Designing a minibinder against a tail assembly chaperone

The target is a tail assembly chaperone: MSPVRAIDKLKQAFNVEERSSYSVFKGDELILKIFWSPLTIADRDTINSTLIAMNKGQDEGSLDFALQVIVTKAEDETGTKMFTSGDLPALRREIPLAVLLDIMTKMQGVGEEESPDAVKS

The starting binder, our first baseline: SREEIERIIREVDRLLNSAFNTLFFTGDRPELRRYLADISEKIDTLAAKGAPPETLERFRMIRDFFRRRL

The predicted pose of the binder on its target:
């Protein structure tokens, strides 16, 4: 068996292709099931570049970064993107803030290294 | 003034976006705490200047979201 390189050990242990999911309910009704892969540094660079290009001469909304994470990374079960940048105005104005924060909570664990609040406070 | 209130609102918006960037990609708690201290101070300033209540409620809700993660 060939020696396993350090990069291969990292890729095996931290599978960036494995998707997480979150189901958005209203009462008992399933509204949407969101899938996403772990966020990478490349994703951060893409999201930041997109925000810079989109915000030329415009005021930045308080959730624009987090919404761009959702638009960039949220997929359906088949891997098709769920949102486009054209959905940002509706997400910003027509979706309750609590719903958006719930989605952001579930997605925020991707690509981060932090102590969970329950571990260190 | 209204123009000053709007400028501070934009500053809070920018700080919140920076805080989300930190949360999603590094999770650096000291940096998050610094953002939240600045955000809290600016929210208090906005309240004193009579900023719209719905804006203050939105900012406080997002600030509290971050506080729960620290």
């Amino acid at each position: 068996m060939s020696p396993v390189r350090a990069i291969d050990k990292l890729k095996q242990a931290f599978n960036v292709e494995e998707r997480s999911s979150y189901s958005v309910f209203k009462g008992d009704e399933l509204i949407l099931k969101i899938f996403w892969s772990p966020l990478t540094i490349a994703d951060r660079d893409t999201i930041n570049s997109t925000l810079i290009a989109m915000n030329k001469g415009q005021d930045e909304g308080s959730l624009d970064f987090a919404l761009q994470v959702i638009v960039t990374k949220a997929e359906d079960e088949t891997g098709t993107k769920m949102f486009t940048s054209g959905d940002l105005p509706a997400l910003r104005r027509e979706i309750p803030l609590a719903v958006l924060l719930d989605i952001m909570t579930k997605m925020q664990g991707v690509g981060e290294e932090e102590s969970p609040d329950a571990v260190k406070s | 003034s209204r123009e000053e209130i709007e400028r501070i609102i934009r500053e809070v918006d920018r700080l919140l976006n920076s805080a989300f960037n930190t949360l999603f990609f590094t999770g650096d708690r000291p940096e998050l705490r610094r953002y939240l201290a600045d955000i809290s101070e600016k929210i208090d300033t906005l309240a004193a200047k009579g900023a719209p209540p719905e804006t203050l409620e939105r900012f406080r809700m997002i600030r509290d979201f971050f506080r729960r993660r620290l």

All structures and binding effects here are predicted by computer, and none is measured.

(1) Are R29K and A47E together a gain for affinity? No, predicted affinity is about the same, and the baseline stays. Both sit on binder helix 2. R29 only grazes target D117 and S121, while K29 and both versions of position 47 make no lasting contact, so there seems little to gain or lose.

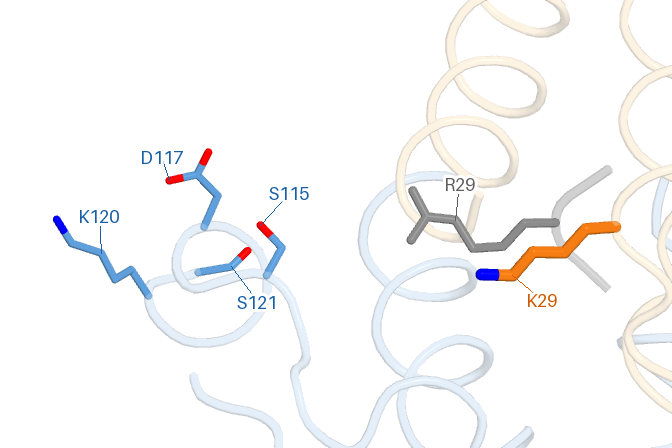
R29K, with the old side chain gray, the new one orange, and target S115, D117, K120 and S121 blue. Only one of the repeated predictions is pictured each time, with dashes for its possible hydrogen bonds; some don't hold up in repeat predictions, and the text doesn't count them.

(2) Would you call F24W with F25Q a gain or a loss for binding? A predicted loss. On binder helix 1, F24 rests against target F65, A66, V69 and Q108, and F25 against target L39, R44 and F65. The candidate cannot be placed reliably. Tryptophan may crowd this largely nonpolar patch, or glutamine may cover it poorly.

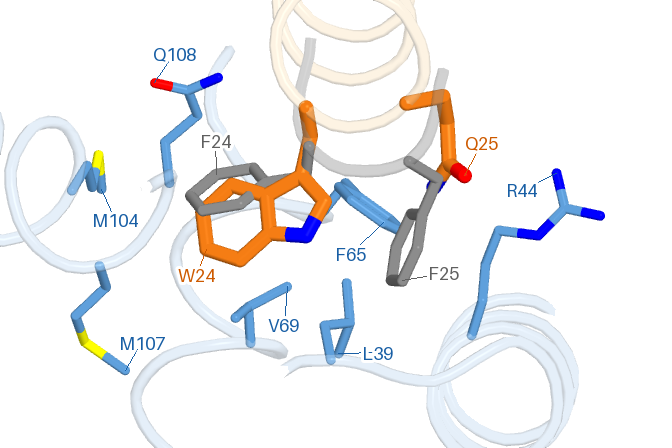
F24W and F25Q, with target L39, R44, F65, V69 and Q108.

(3) Are R10H and F25E likely to make the binder stickier? No, it is predicted to be far less sticky. Binder R10 has no stable contact in the baseline, so suspicion falls on replacing the F25 ring with a charge beside target L39 and F65. With two changes and an uncertain pose, that remains an inference.

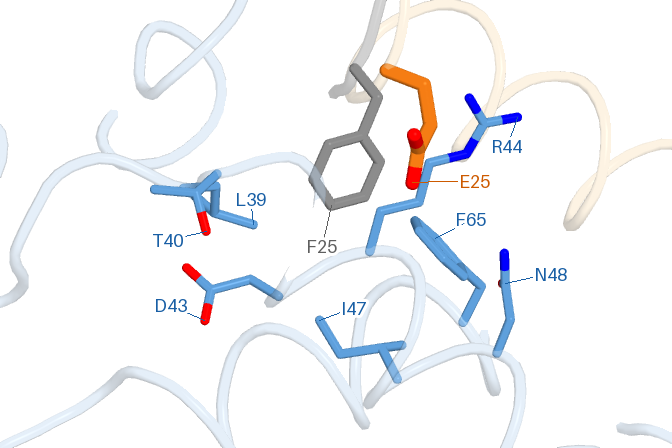
F25E laid onto the baseline pose, with target L39, R44 and F65.

(4) How would you rate binder changes R58E and F65N for affinity: positive, negative or null? Strongly negative, by prediction. On helix 3, binder R58 hydrogen-bonds to target S62 and leans on L97, while binder F65 meets target L101. No dependable pose emerges, perhaps because the changes disturb both the hydrogen bond and the cover over these leucines.

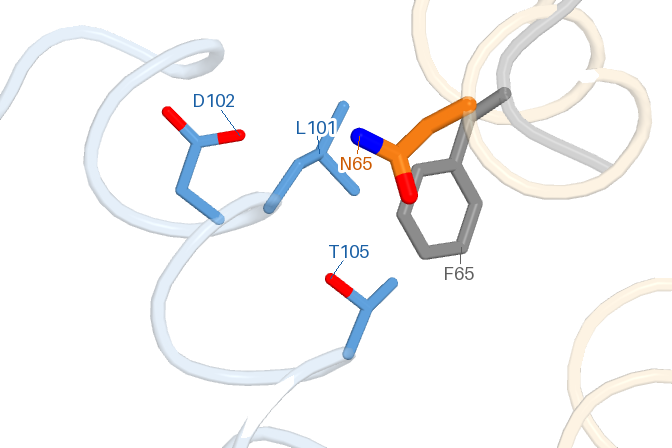
Binder F65N, with target L101, D102 and T105.

(5) Do D13P and L23V raise affinity? No, computed affinity falls. Binder D13 lies against target G61 and S62, bonding to the S62 backbone, and binder L23 touches target Q108. The new contacts are unresolved, but proline disrupts helices and valine favors them less than leucine does, so helix 1 itself may suffer.

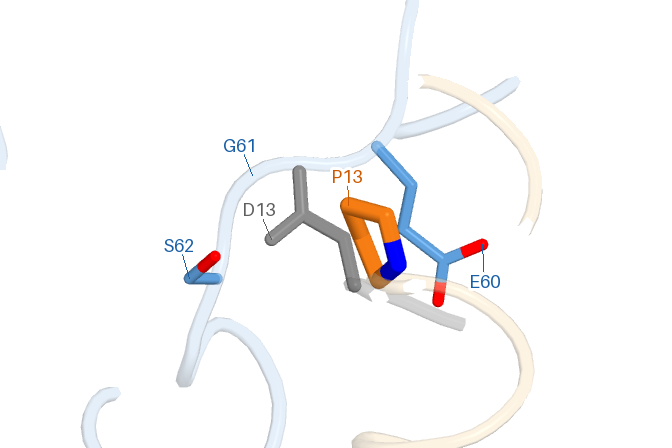
D13P, with target E60, G61 and S62.

(6) In your view, does the binder gain or lose from M61L with F65I? Its modelled binding weakens. Binder M61 spans target L97, A98 and L101, and binder F65 also meets L101. Both replacements are hydrophobic, yet the candidate finds no clear position, which suggests that shape and reach matter here too.

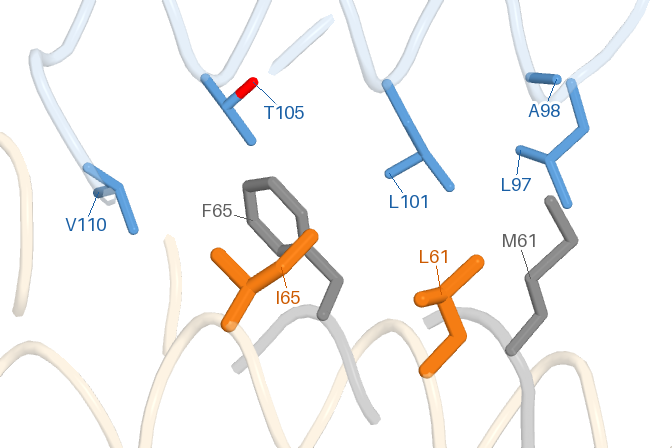
Binder M61L and F65I, with target L97, A98, L101 and T105.

(7) Should R29Y make the binder stickier? No, its predicted grip is essentially unchanged, and the baseline stands. The tyrosine trades arginine's glancing contacts with target D117 and S121 for an equally faint one with V110, as we might expect at the edge of an interface.

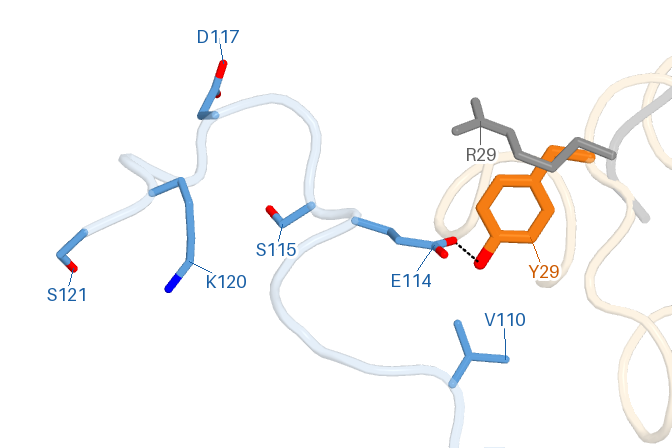
R29Y, with target V110, D117 and S121.

(8) Is F24N with M61F positive, negative or null for affinity? Negative, the prediction says. Asparagine removes the binder ring that covers target F65, A66 and V69, while phenylalanine puts a rigid ring where methionine fits along target L97, A98 and L101. Either could hurt, and there is no trustworthy pose to consult.

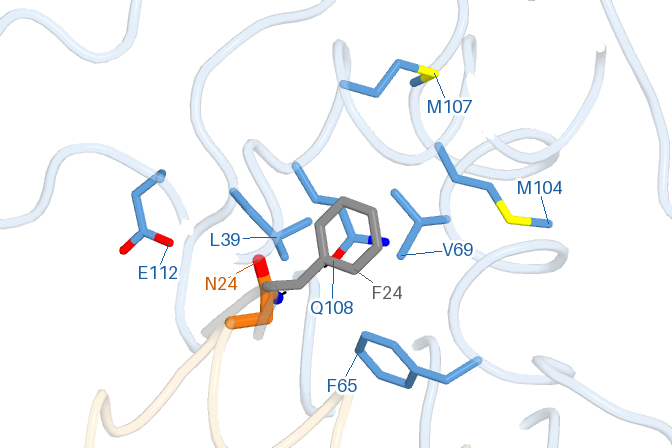
F24N, with target F65, V69, M107 and Q108.

(9) Is N21K a gain-of-affinity change? Yes, predicted affinity improves, and this candidate becomes the baseline. On helix 1, binder N21 hydrogen-bonds to target N48 and touches target F65, whereas lysine keeps only the F65 contact. Its long methylene chain may suit that ring, but the contacts alone do not explain the gain.

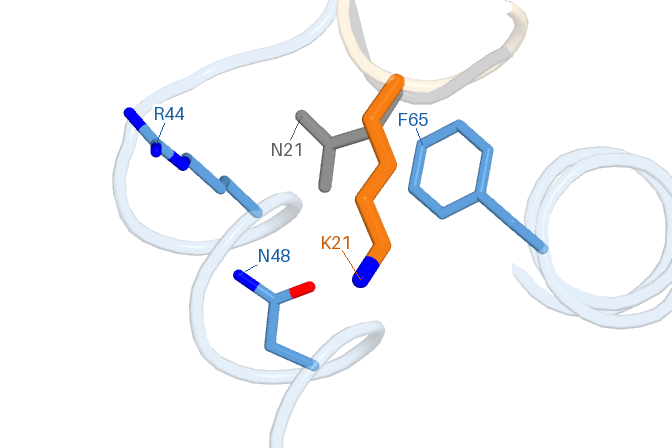
N21K, with target R44, N48 and F65.

(10) Can you tell me whether F20I is a gain or a loss for binding? A large predicted loss. Binder F20 reaches from helix 1 to target L63, A66 and M104. Isoleucine touches target L63 and F65 but loses A66 and M104. Since this change stands alone, we can infer that the site prefers the broad ring to a shorter, branched side chain.

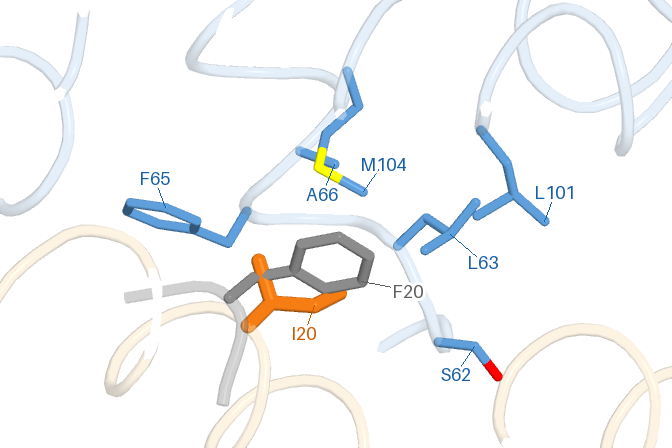
F20I, with target L63, F65, A66 and M104.

(11) Will K21N with F24L make the binder stickier? No, we expect it to be much less sticky. Binder K21 touches target F65, and binder F24 meets target F65, V69 and Q108, but their replacements cannot be located with confidence. Restoring asparagine undoes the earlier gain, and the size of the drop suggests that leucine adds a cost of its own.

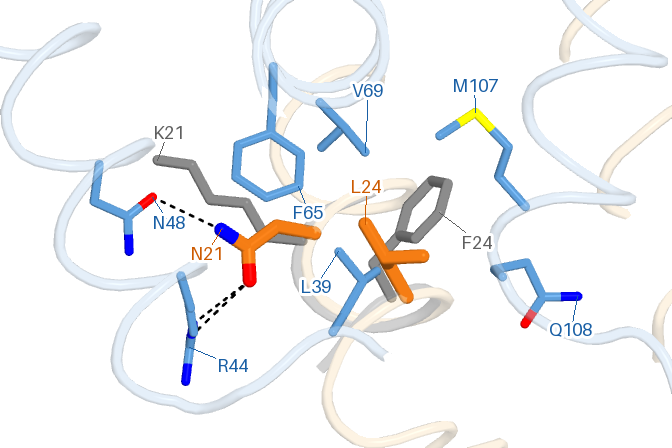
K21N and F24L, with target N48, F65, V69 and Q108.

(12) Where would you put L23Y with R68F: positive, negative or null? Negative for computed affinity. Binder Y23 keeps leucine's contact with target Q108 and adds a backbone hydrogen bond to it, while binder F24 picks up target A66. Position 68, on helix 3, has no persistent contact either way. These added contacts leave the loss unexplained.

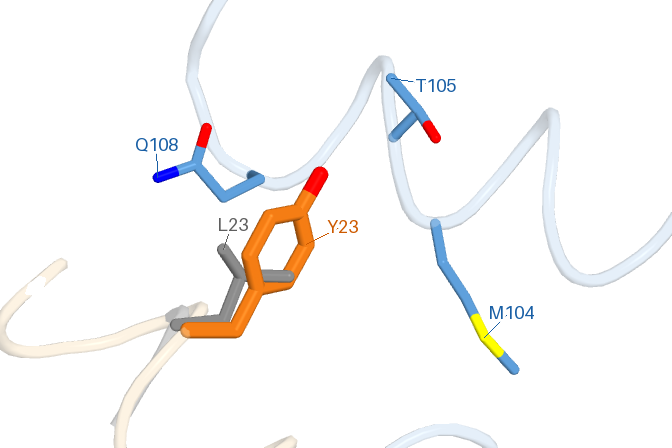
L23Y, with target M104, T105 and Q108.

(13) Do K21V and R69H improve affinity? No, predicted affinity drops sharply, and the pose becomes uncertain. Binder R69, at the end of helix 3, only brushes target T105, Q108 and E112. Valine is therefore the likelier cause, though untested alone, since it has less reach than lysine toward target F65 and suits a helix less well.

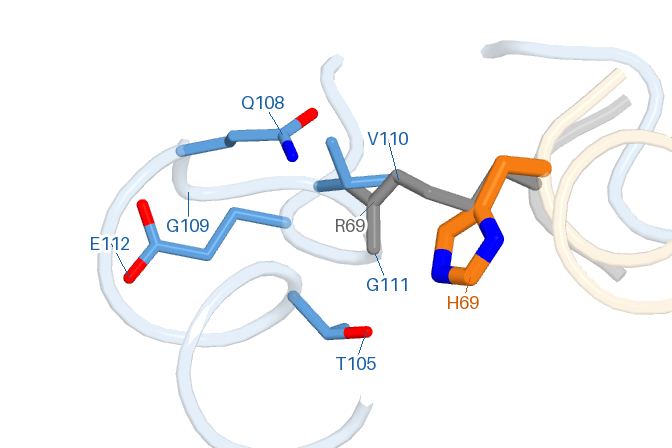
R69H, with target T105, Q108 and E112.

(14) Would you say R58E alone is a gain or a loss for binding? A loss, as modelled. In this baseline, binder R58 hydrogen-bonds to target S62, while glutamate instead lies against target L97. The packing apparently does not repay the lost bond.

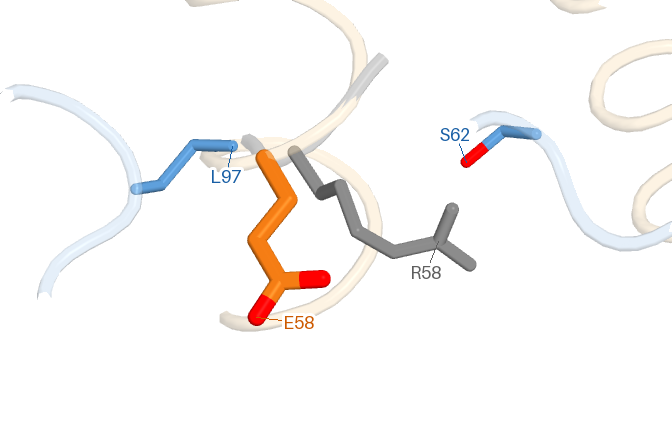
R58E, with target S62 and L97.

(15) Are D13N and L16F likely to make the binder stickier? Yes, it is predicted to be stickier, and both changes enter the baseline. Binder N13 keeps aspartate's contacts with target G61 and S62, and adds packing and a hydrogen bond to the backbone of target E60. A neutral amide can donate such a bond and may sit more easily beside an acid. Binder F16 touches target S62, as leucine does, and binder N17 shifts its packing from target S62 to F65. Neither change can take sole credit.

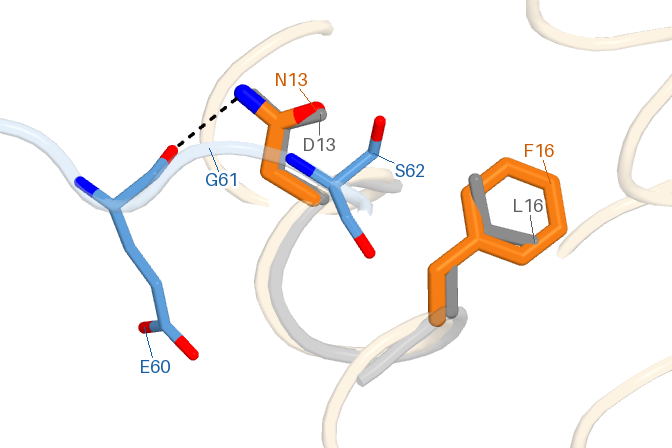
D13N and L16F, with target E60, G61 and S62.

(16) How do you rate K21W with L23Y: positive, negative or null? Strongly negative for predicted affinity. Binder W21 touches target R44 and N48 as well as lysine's partner F65, and Y23 again adds a backbone hydrogen bond with target Q108. Target M104 gains contact with binder F24 but loses binder F65. The added bulk may unsettle the fit, though the contacts give no clear cause.

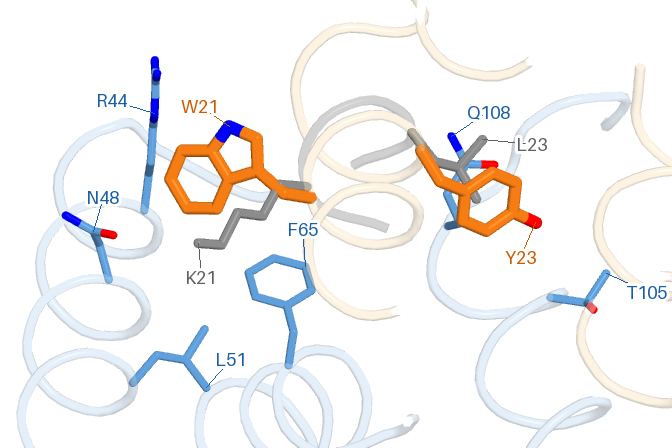
K21W and L23Y, with target R44, N48, F65 and Q108.

(17) Are N17M and I62W a gain for affinity? No, computed affinity is greatly reduced. Binder N17 hydrogen-bonds to target E60 and to the backbone of G61, D64 and F65, a network that methionine cannot reproduce. On helix 3, binder I62 fits against target L63 and L97, where tryptophan may be too large. No reliable pose is found, and either change could be responsible.

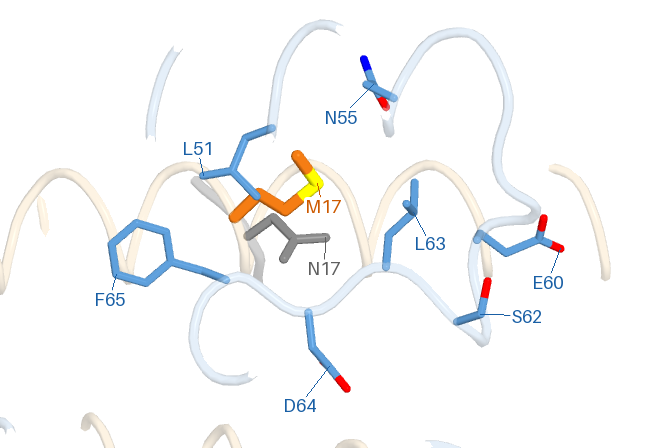
N17M, with target E60, S62, D64 and F65.

(18) Is F25Y with R58E, in your view, a gain or a loss for binding? A predicted gain, and both are carried forward. Binder Y25 keeps a ring against target L39, R44 and F65, giving up N48, and its hydroxyl may suit this partly polar site. Binder position 58 touches target L97 before and after. Here R58 has no bond to target S62 to lose, which may be why glutamate is now tolerated, although tyrosine could also be masking a cost.

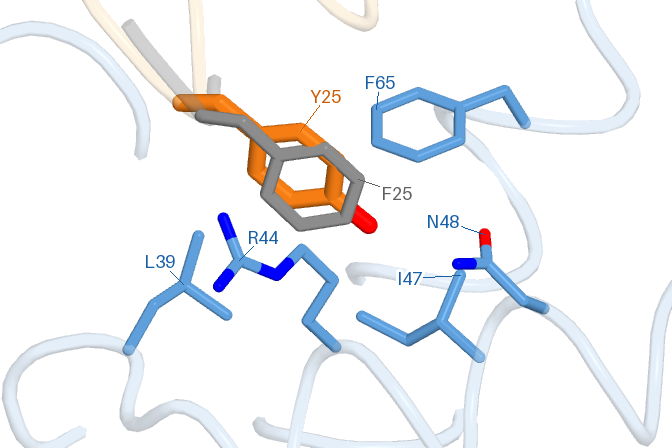
F25Y, with target L39, R44, N48 and F65.

(19) Should L36V with R69M make the binder stickier? Yes, it is expected to stick better, and it becomes the baseline. Binder position 69 exchanges a hydrogen bond and packing with target T105 for methionine packing against target Q108. Position 36, on helix 2, has no lasting target contact in either form, and binder N17 loses its packing on target E60. The gain might come from the new contact or from within the binder's fold.

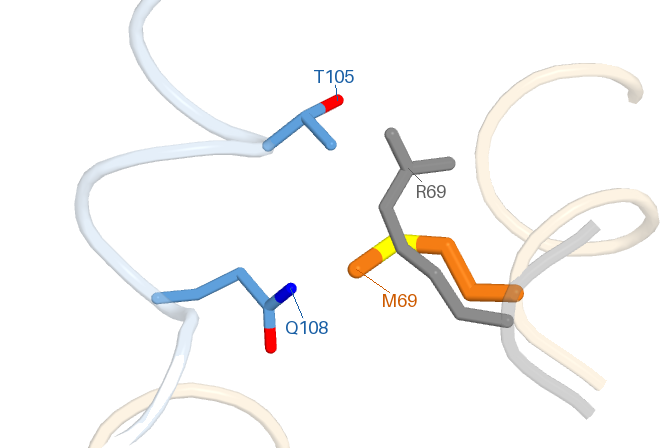
R69M, with target T105 and Q108.

Candidate 19 is the best overall, carrying D13N, L16F, N21K, F25Y, L36V, R58E and R69M. It is predicted to bind far better than the start, with a confidently modelled interface.

Its sequence: SREEIERIIREVNRLFNSAFKTLFYTGDRPELRRYVADISEKIDTLAAKGAPPETLEEFRMIRDFFRRML

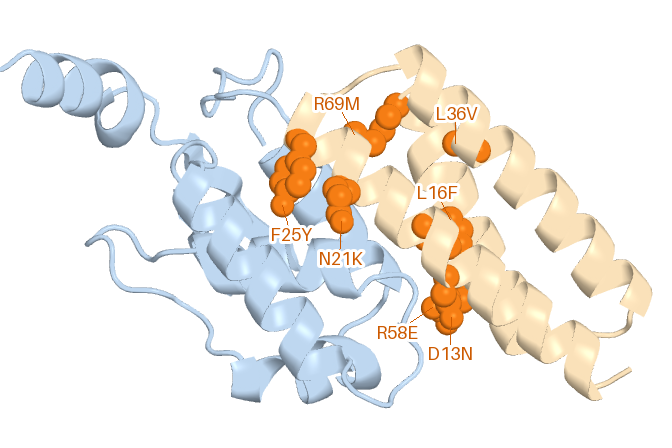
The final complex, with the target pale blue, the binder pale orange and the changed side chains as orange spheres.

So what does this target want from a binder? The predictions favor aromatic rings on helix 1, with F20, F24 and Y25 gathered around target F65 and the neighboring nonpolar surface. Along the target stretch from E60 to F65, they favor small amides that bond to the backbone, binder N13 and N17, with F16 alongside and a long, flexible lysine at 21. On helix 3, they favor hydrophobic M61, I62 and F65 over target L63, L97, A98, L101 and M104, with M69 reaching target Q108. The choice at binder position 58 depends on the accompanying changes, while those tried at 29 and 47 matter little.

The predictions argue most directly against replacing the ring at binder position 20 with isoleucine. Paired changes also warn against losing the rings at 24, 25 or 65, and against proline at 13, methionine at 17, valine at 21, tyrosine at 23 and tryptophan at 21, 24 or 62. Extra contacts alone do not ensure better predicted binding.